Student: The target is an ABC transporter from Bacillota, possibly just one domain of it: MDLEISKGDIVGLLGPNGAGKTTLIKCLCGLIAQDEGDIFIDKIRLEEKNLREHLKNIGAVLEGARNLYWNLTVLDNAYYLGALKGKDKKYIDEFIEKYRDSFGLSELLDRKINSLSLGQKQKVAIIISLIHRPKIIILDEPSNGLDIDSKTDLISILKDIKEEFNSTMLITSHDVDFIRRVVDKFIIINKGKKQDQFENDNLNVEDIEKIYKGFVN

The starting design is a 65-residue minibinder: RLFLSIEAEEFYSEEDEEEFEDFISEKLKKFVDEGMSSDEFARAILEKVLKSGLIKDAYFDIYEV

The predicted pose of the binder on its target:
Amino acid sequence: MDLEISKGDIVGLLGPNGAGKTTLIKCLCGLIAQDEGDIFIDKIRLEEKNLREHLKNIGAVLEGARNLYWNLTVLDNAYYLGALKGKDKKYIDEFIEKYRDSFGLSELLDRKINSLSLGQKQKVAIIISLIHRPKIIILDEPSNGLDIDSKTDLISILKDIKEEFNSTMLITSHDVDFIRRVVDKFIIINKGKKQDQFENDNLNVEDIEKIYKGFVN
Amino acid sequence: RLFLSIEAEEFYSEEDEEEFEDFISEKLKKFVDEGMSSDEFARAILEKVLKSGLIKDAYFDIYEV
Repeated sequence: MDLEISKGDIVGLLGPNGAGKTTLIKCLCGLIAQDEGDIFIDKIRLEEKNLREHLKNIGAVLEGARNLYWNLTVLDNAYYLGALKGKDKKYIDEFIEKYRDSFGLSELLDRKINSLSLGQKQKVAIIISLIHRPKIIILDEPSNGLDIDSKTDLISILKDIKEEFNSTMLITSHDVDFIRRVVDKFIIINKGKKQDQFENDNLNVEDIEKIYKGFVN
Repeated sequence: RLFLSIEAEEFYSEEDEEEFEDFISEKLKKFVDEGMSSDEFARAILEKVLKSGLIKDAYFDIYEV
């Protein structure tokens, strides 16, 4: 699967279930070896020899916030995941203090994950994934299961993260209305291959669906 | 320095997940309140994952910087 990602862009991956989106994410996270094709990040080919260095700079949020421990508080999860990424208590405290108000976390910090709405769970998962300040943020189906208000909040958060962290984001989704509102570029994937890549020039849902259907039907 | 990545965890049961969460909570007290280093914390978590039999499937990598 051939993929090129530009620094600082929010890139959306579109495709049907089984098109290779999840497999691509697992390859980028080092969970499986890529089967074929090349992945370029900022014009650098992703290879086995440089994959481990890139993994230090990757933040991944899996579907359903399943990487959080639901009987632990938001703050507990921040310490847990931050410590696993090599950050000491002082660093994590400073990160939380800097961003708690701007991302609306202050009322959530002492709450257990299981007491949060799905949208709040997703917001928390995304912010915690930023503690080690990754250069590349990967979001797997981040809008799945969210109502309209929660999707709108998530879009706002992702735009704020782009401005504050200047991170490259890769977002998988089959929700065209959601993804068109947040990404700079689209990549259509089907049967493990890139079918098209195009800019988000204020395209509406109908525009994108027409292009998509031309490649996946 | 150790940089631990744990992905795609599954537990055999809710009781096993709760036991793991209790272990995390105990180690977090040491990390937050008692000066345990992030390296010591990550090693304790890794040892629990490897020895406990609580987790059905887990992916993790250890990075040394």

Where do they meet?

Tutor: The target offers a helical patch around Y79, Y80, A83 and L84, a loop bearing Y69, N71 and L72, and another region around L31, R52 and K56. The binder covers these with two helices and two strands. All structures and changes in binding here are computed rather than measured.

Student: Do the binder substitutions R1G, F3M and S5H push affinity up or down?

Tutor: Up, by prediction, so they carry forward. All lie in the first strand. G1 gives up arginine's hydrogen bond to the backbone of target G86, but also removes a positive charge near target K87. M3 keeps phenylalanine's contacts with target K56 and K85, while H5 only grazes the surface. Reduced repulsion may help, though no substitution is isolated.

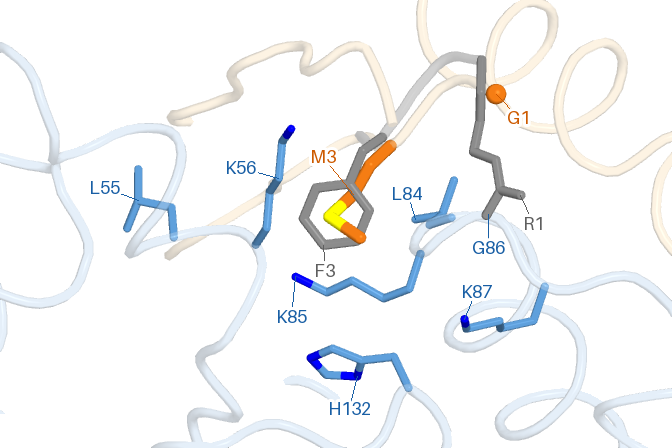
F3M and R1G near target K56, K85, G86 and K87, with old side chains gray, new ones orange and target residues blue. Each close-up shows one of several predicted models, with close polar atoms joined by dashes; some don't hold up in repeat predictions, and the text doesn't count them.

Student: Verdict on F20M, F31M and S38H?

Tutor: Strongly detrimental in the prediction. Binder F20 lay against target Y69, F31 nestled among target Y79, A83, D88, K89 and I92, and S38 hydrogen-bonded to the target's G86 backbone. The variant has no reliable placement, so lost aromatic packing and crowding by histidine are only guesses.

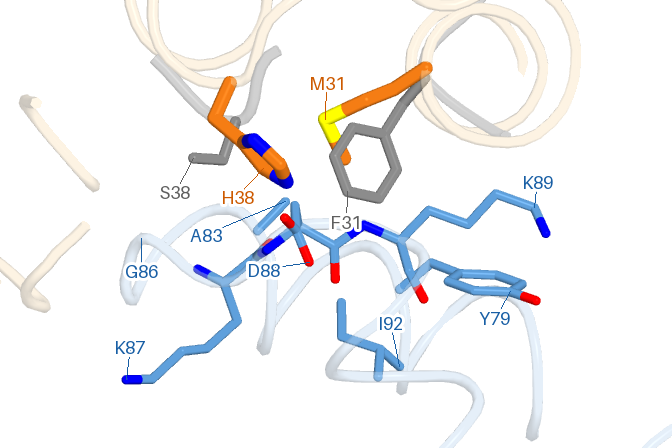
F31M and S38H laid onto the earlier pose, near target Y79, A83, G86 and I92.

Student: Would F20S, E21K and F31Y be preferred over the best design so far?

Tutor: No, they are predicted to bind far worse. Binder Y31 keeps its neighbors and adds hydrogen bonds to the backbone of target K87, D88 and K89. But S20 hardly reaches target Y69, and K21 loses both that ring and the hydrogen bond to target N71. The binder shifts, and its S38 hydrogen bond goes too. Those losses may outweigh the new bonds.

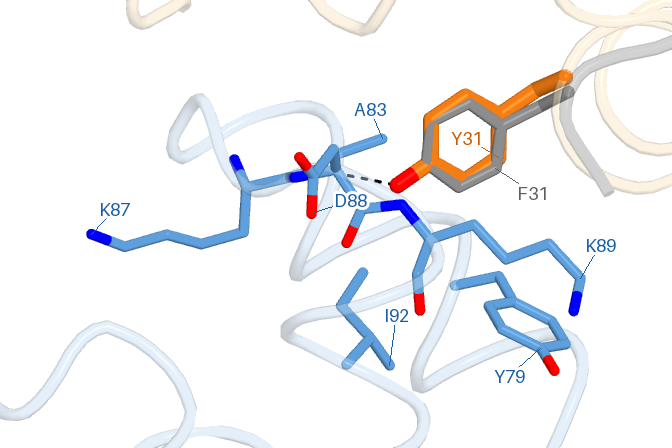
F31Y among target Y79, A83, K87, D88, K89 and I92.

Student: Tag the variant with E21Q and A42I: better, worse or tie?

Tutor: Better, as modelled, and both are kept. In the binder's first helix, neutral Q21 hydrogen-bonds to the backbone of target N71 and reaches L72 as well as Y69. In the second helix, I42 rests against target A83 and L84, where alanine had little reach. Either could account for the gain, which comes despite binder I45 leaving target L84.

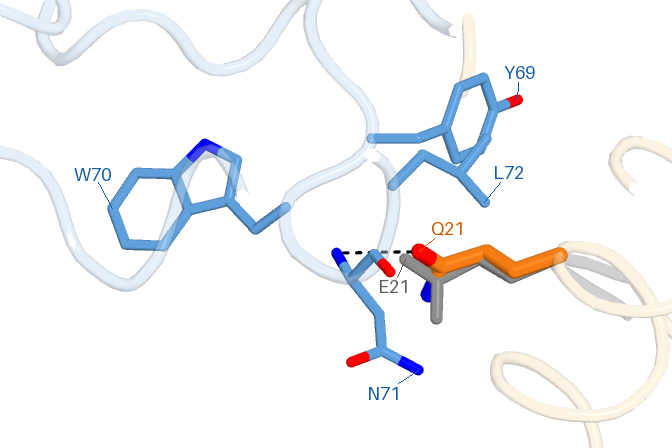
E21Q beside target Y69, W70, N71 and L72.

Student: Which way do H5D and F41D move affinity?

Tutor: Sharply down, the prediction says, leaving no trustworthy arrangement. Binder H5 only brushed the target, whereas F41 sat against target Y80, A83 and L84. Burying a carboxylate among such nonpolar groups is costly, so I suspect F41D more.

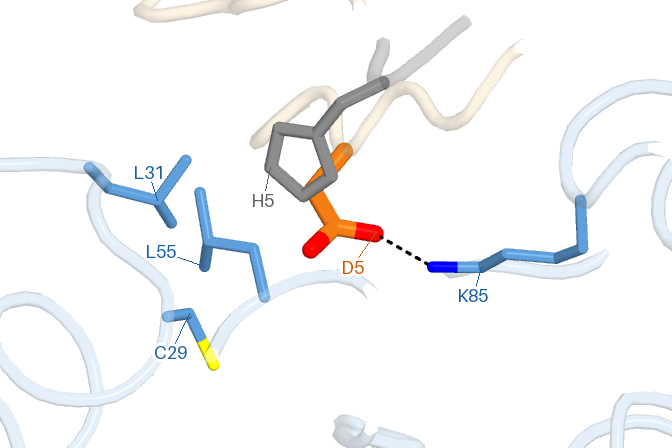
H5D near target C29, L31, L55 and K85.

Student: Your verdict on L4I, I42F and Y63R?

Tutor: Predicted to be very detrimental. The binder moves, and I4 loses leucine's packing and backbone hydrogen bond with target L84. F42 keeps target L84 but not A83. R63 leaves target R52 and L55, perhaps repelled by that arginine. A new salt bridge from binder D39 to target R52 apparently cannot compensate.

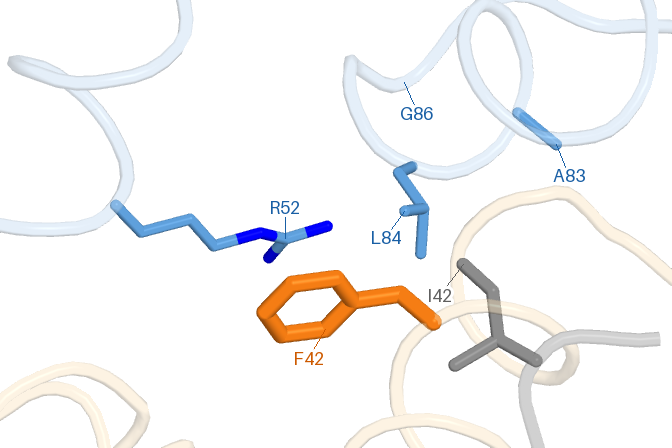
I42F near target R52, A83, L84 and G86.

Student: Would M3W, S38R and Y63M be preferred for engaging the target?

Tutor: No, the best design so far is expected to bind much better, and this variant's position is uncertain. Binder M3 lay along target K56 and K85, S38 against A83 and G86, and Y63 against R52 and L55. Tryptophan and arginine may be too bulky, while methionine lacks tyrosine's flat face.

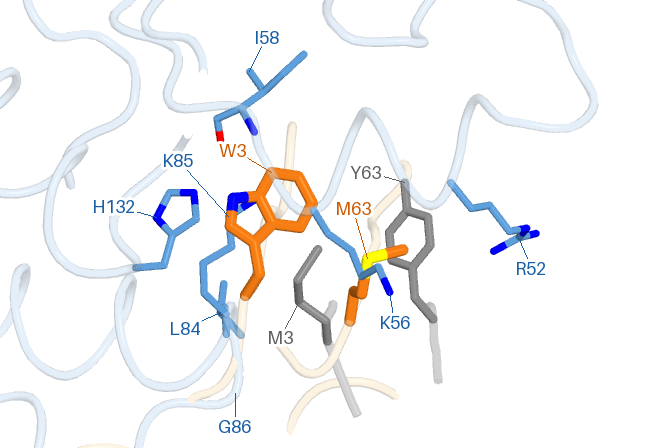
M3W and Y63M laid onto the earlier pose, near target R52, K56, L84 and K85.

Student: Better, worse or tie for L4Y, F41Y and Y63M?

Tutor: Far worse by prediction, with no dependable model of the complex. Binder L4 and F41 both touched target L84, and tyrosines would bring bulk and hydroxyls to that greasy spot. The binder's Y63 ring is removed too, so the cause stays open.

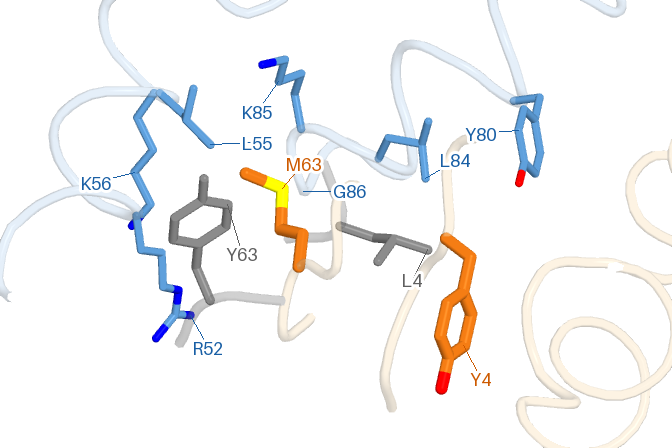
Y63M and L4Y near target R52, L55, Y80 and L84.

Student: Do F31W and I45F raise or lower affinity?

Tutor: They are predicted to lower it. Binder W31 keeps phenylalanine's partners, and F45 adds target L84 to isoleucine's contact with Y80. However, binder S38 and I42 lose target A83, and Q21 loses target L72. The larger rings may hold their neighbors off the surface, despite new contacts from the first strand.

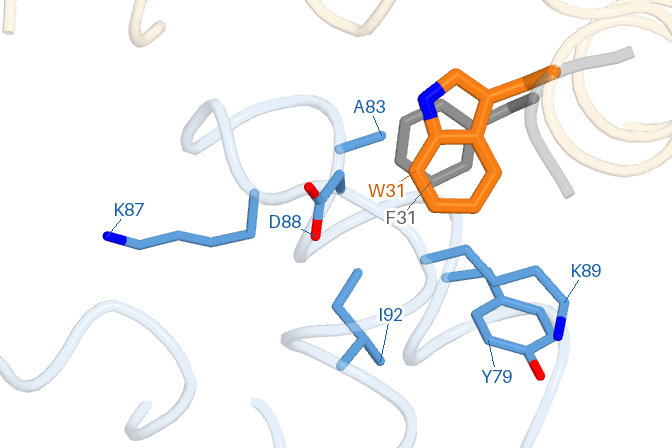
F31W among target Y79, A83, D88, K89 and I92.

Student: And the verdict on E7L, F20P and S38D?

Tutor: Heavily detrimental, as computed, with no convincing docked position. Binder E7 touched target L31, which leucine might also suit. But P20 removes the ring facing target Y69 and could distort the first helix, while D38 would bring charge against target A83 and G86.

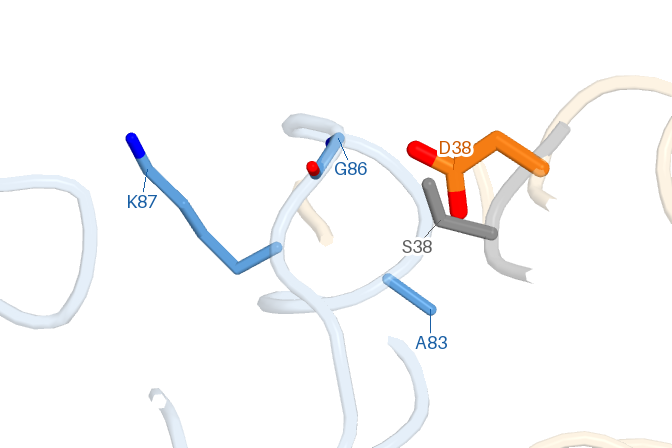
S38D laid onto the earlier pose, near target A83, G86 and K87.

Student: Would E7Y, Q21Y and V32W beat the best design so far?

Tutor: No, predicted binding is much weaker. Binder Y7 keeps target L31 and gains a hydrogen bond to the C29 backbone, and W32 meets target Y79 and K89 as valine did. Y21 retains only target Y69, losing L72 and the N71 hydrogen bond. Binder F11 and I24 also lose contacts with that loop, so a poorer fit there seems plausible.

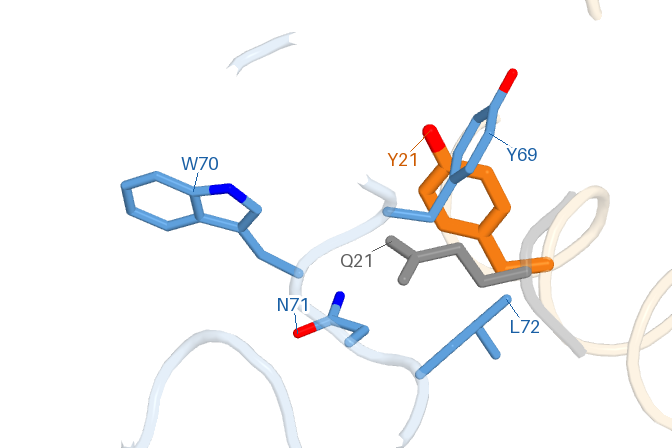
Q21Y beside target Y69, W70, N71 and L72.

Student: Which tag suits F20L, S25N and D61N?

Tutor: Worse, in the prediction. Binder L20 merely skims target Y69, N25 stays as marginal at target L72 as serine was, and N61 just brushes target G30. Binder F11 also leaves target Y69, and Q21 loses its hydrogen bond. Leucine may be a poor stand-in for a ring against Y69.

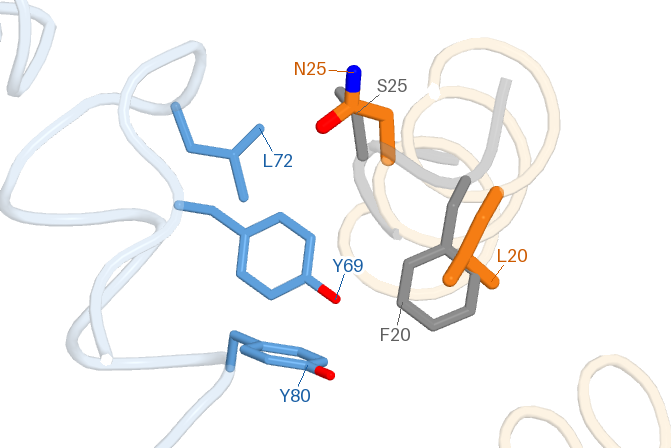
F20L and S25N near target Y69, L72 and Y80.

Student: Up or down with E18L, S25L and E64N?

Tutor: Predicted affinity goes up, and these carry forward. Binder L18 lies against target W70 and N71, where glutamate had no lasting contact, and L25 settles against target L72. Binder E14 and E17 now meet target W70 too, E17 with a hydrogen bond. N64 only grazes target K56. Wider nonpolar coverage of the loop is the likely explanation, though neither leucine is tested alone.

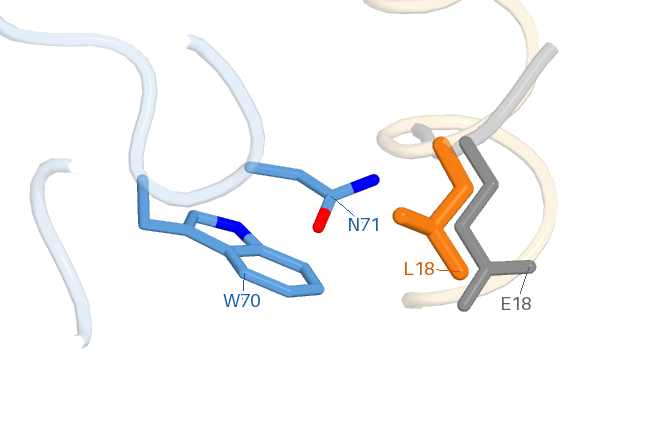
E18L beside target W70 and N71.

Student: What is the verdict on E7P and Y63L?

Tutor: Detrimental, as modelled. Binder P7 leaves target L31, and L63 loses tyrosine's contacts with target R52, L55 and K56. The binder repositions, its H5 finding target R66 and N67 while L4 lets go of target L84. Proline lacks a backbone NH and could disturb the strand, but the missing ring may matter as much.

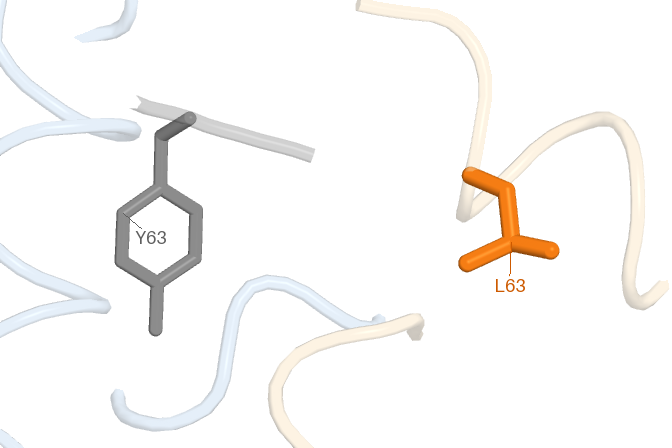
Y63L with the old binder laid onto the new pose, and no target residue close enough to draw.

Student: Would L4Y with I42K be preferred?

Tutor: No, the best design so far is predicted to bind better. Binder Y4 loses the packing and backbone bond with target L84, and K42 keeps L84 but drops A83. The binder slides, breaking the salt bridge between its D61 and target R52. Both side chains may suit this nonpolar patch less well than those they replace.

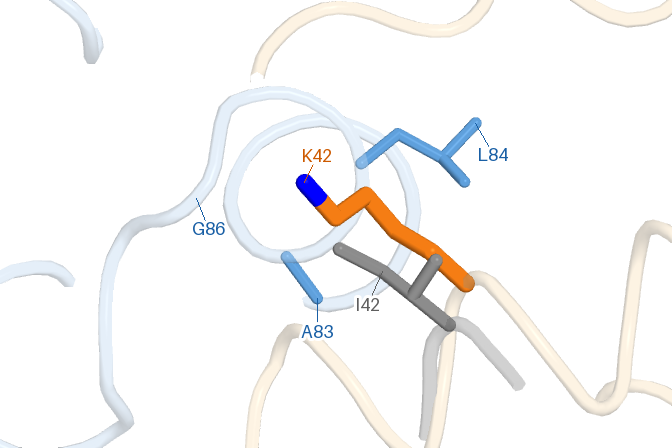
I42K near target A83, L84 and G86.

Student: Which design is best overall?

Tutor: The one carrying R1G, F3M, S5H, E18L, E21Q, S25L, A42I and E64N. It is predicted to bind far better than the start, with a confidently modelled interface: GLMLHIEAEEFYSEEDELEFQDFILEKLKKFVDEGMSSDEFIRAILEKVLKSGLIKDAYFDIYNV

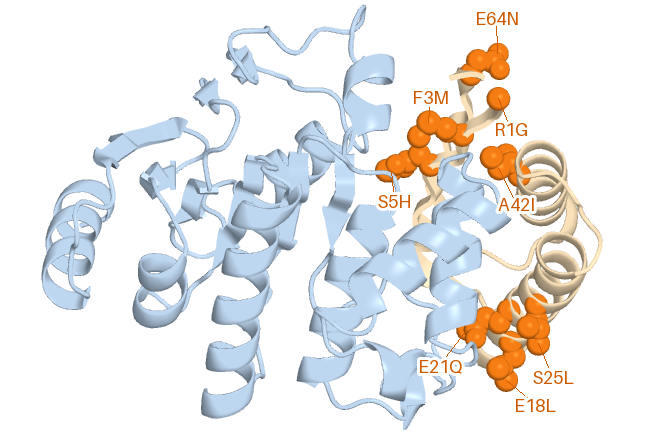
The final complex, with the target pale blue, the binder pale orange and side chains that differ from the start as orange spheres.

Student: So what does this target want from a binder?

Tutor: The predictions favor nonpolar cover for target Y79, Y80, A83 and L84, from binder L28, F31, F41, I42 and I45, with a small serine at 38. Along the target's Y69 to L72 loop, they favor an aromatic F20, leucines at 18 and 25, and Q21 bonding to the backbone. On the strands, they favor L4 against target L84 and Y63 against target R52, L55 and K56.

They disfavor charge or extra bulk on the central patch, prolines at binder positions 7 and 20, and new hydrogen bonds gained at the expense of existing packing. Since substitutions always came in groups, each single-position preference remains an inference.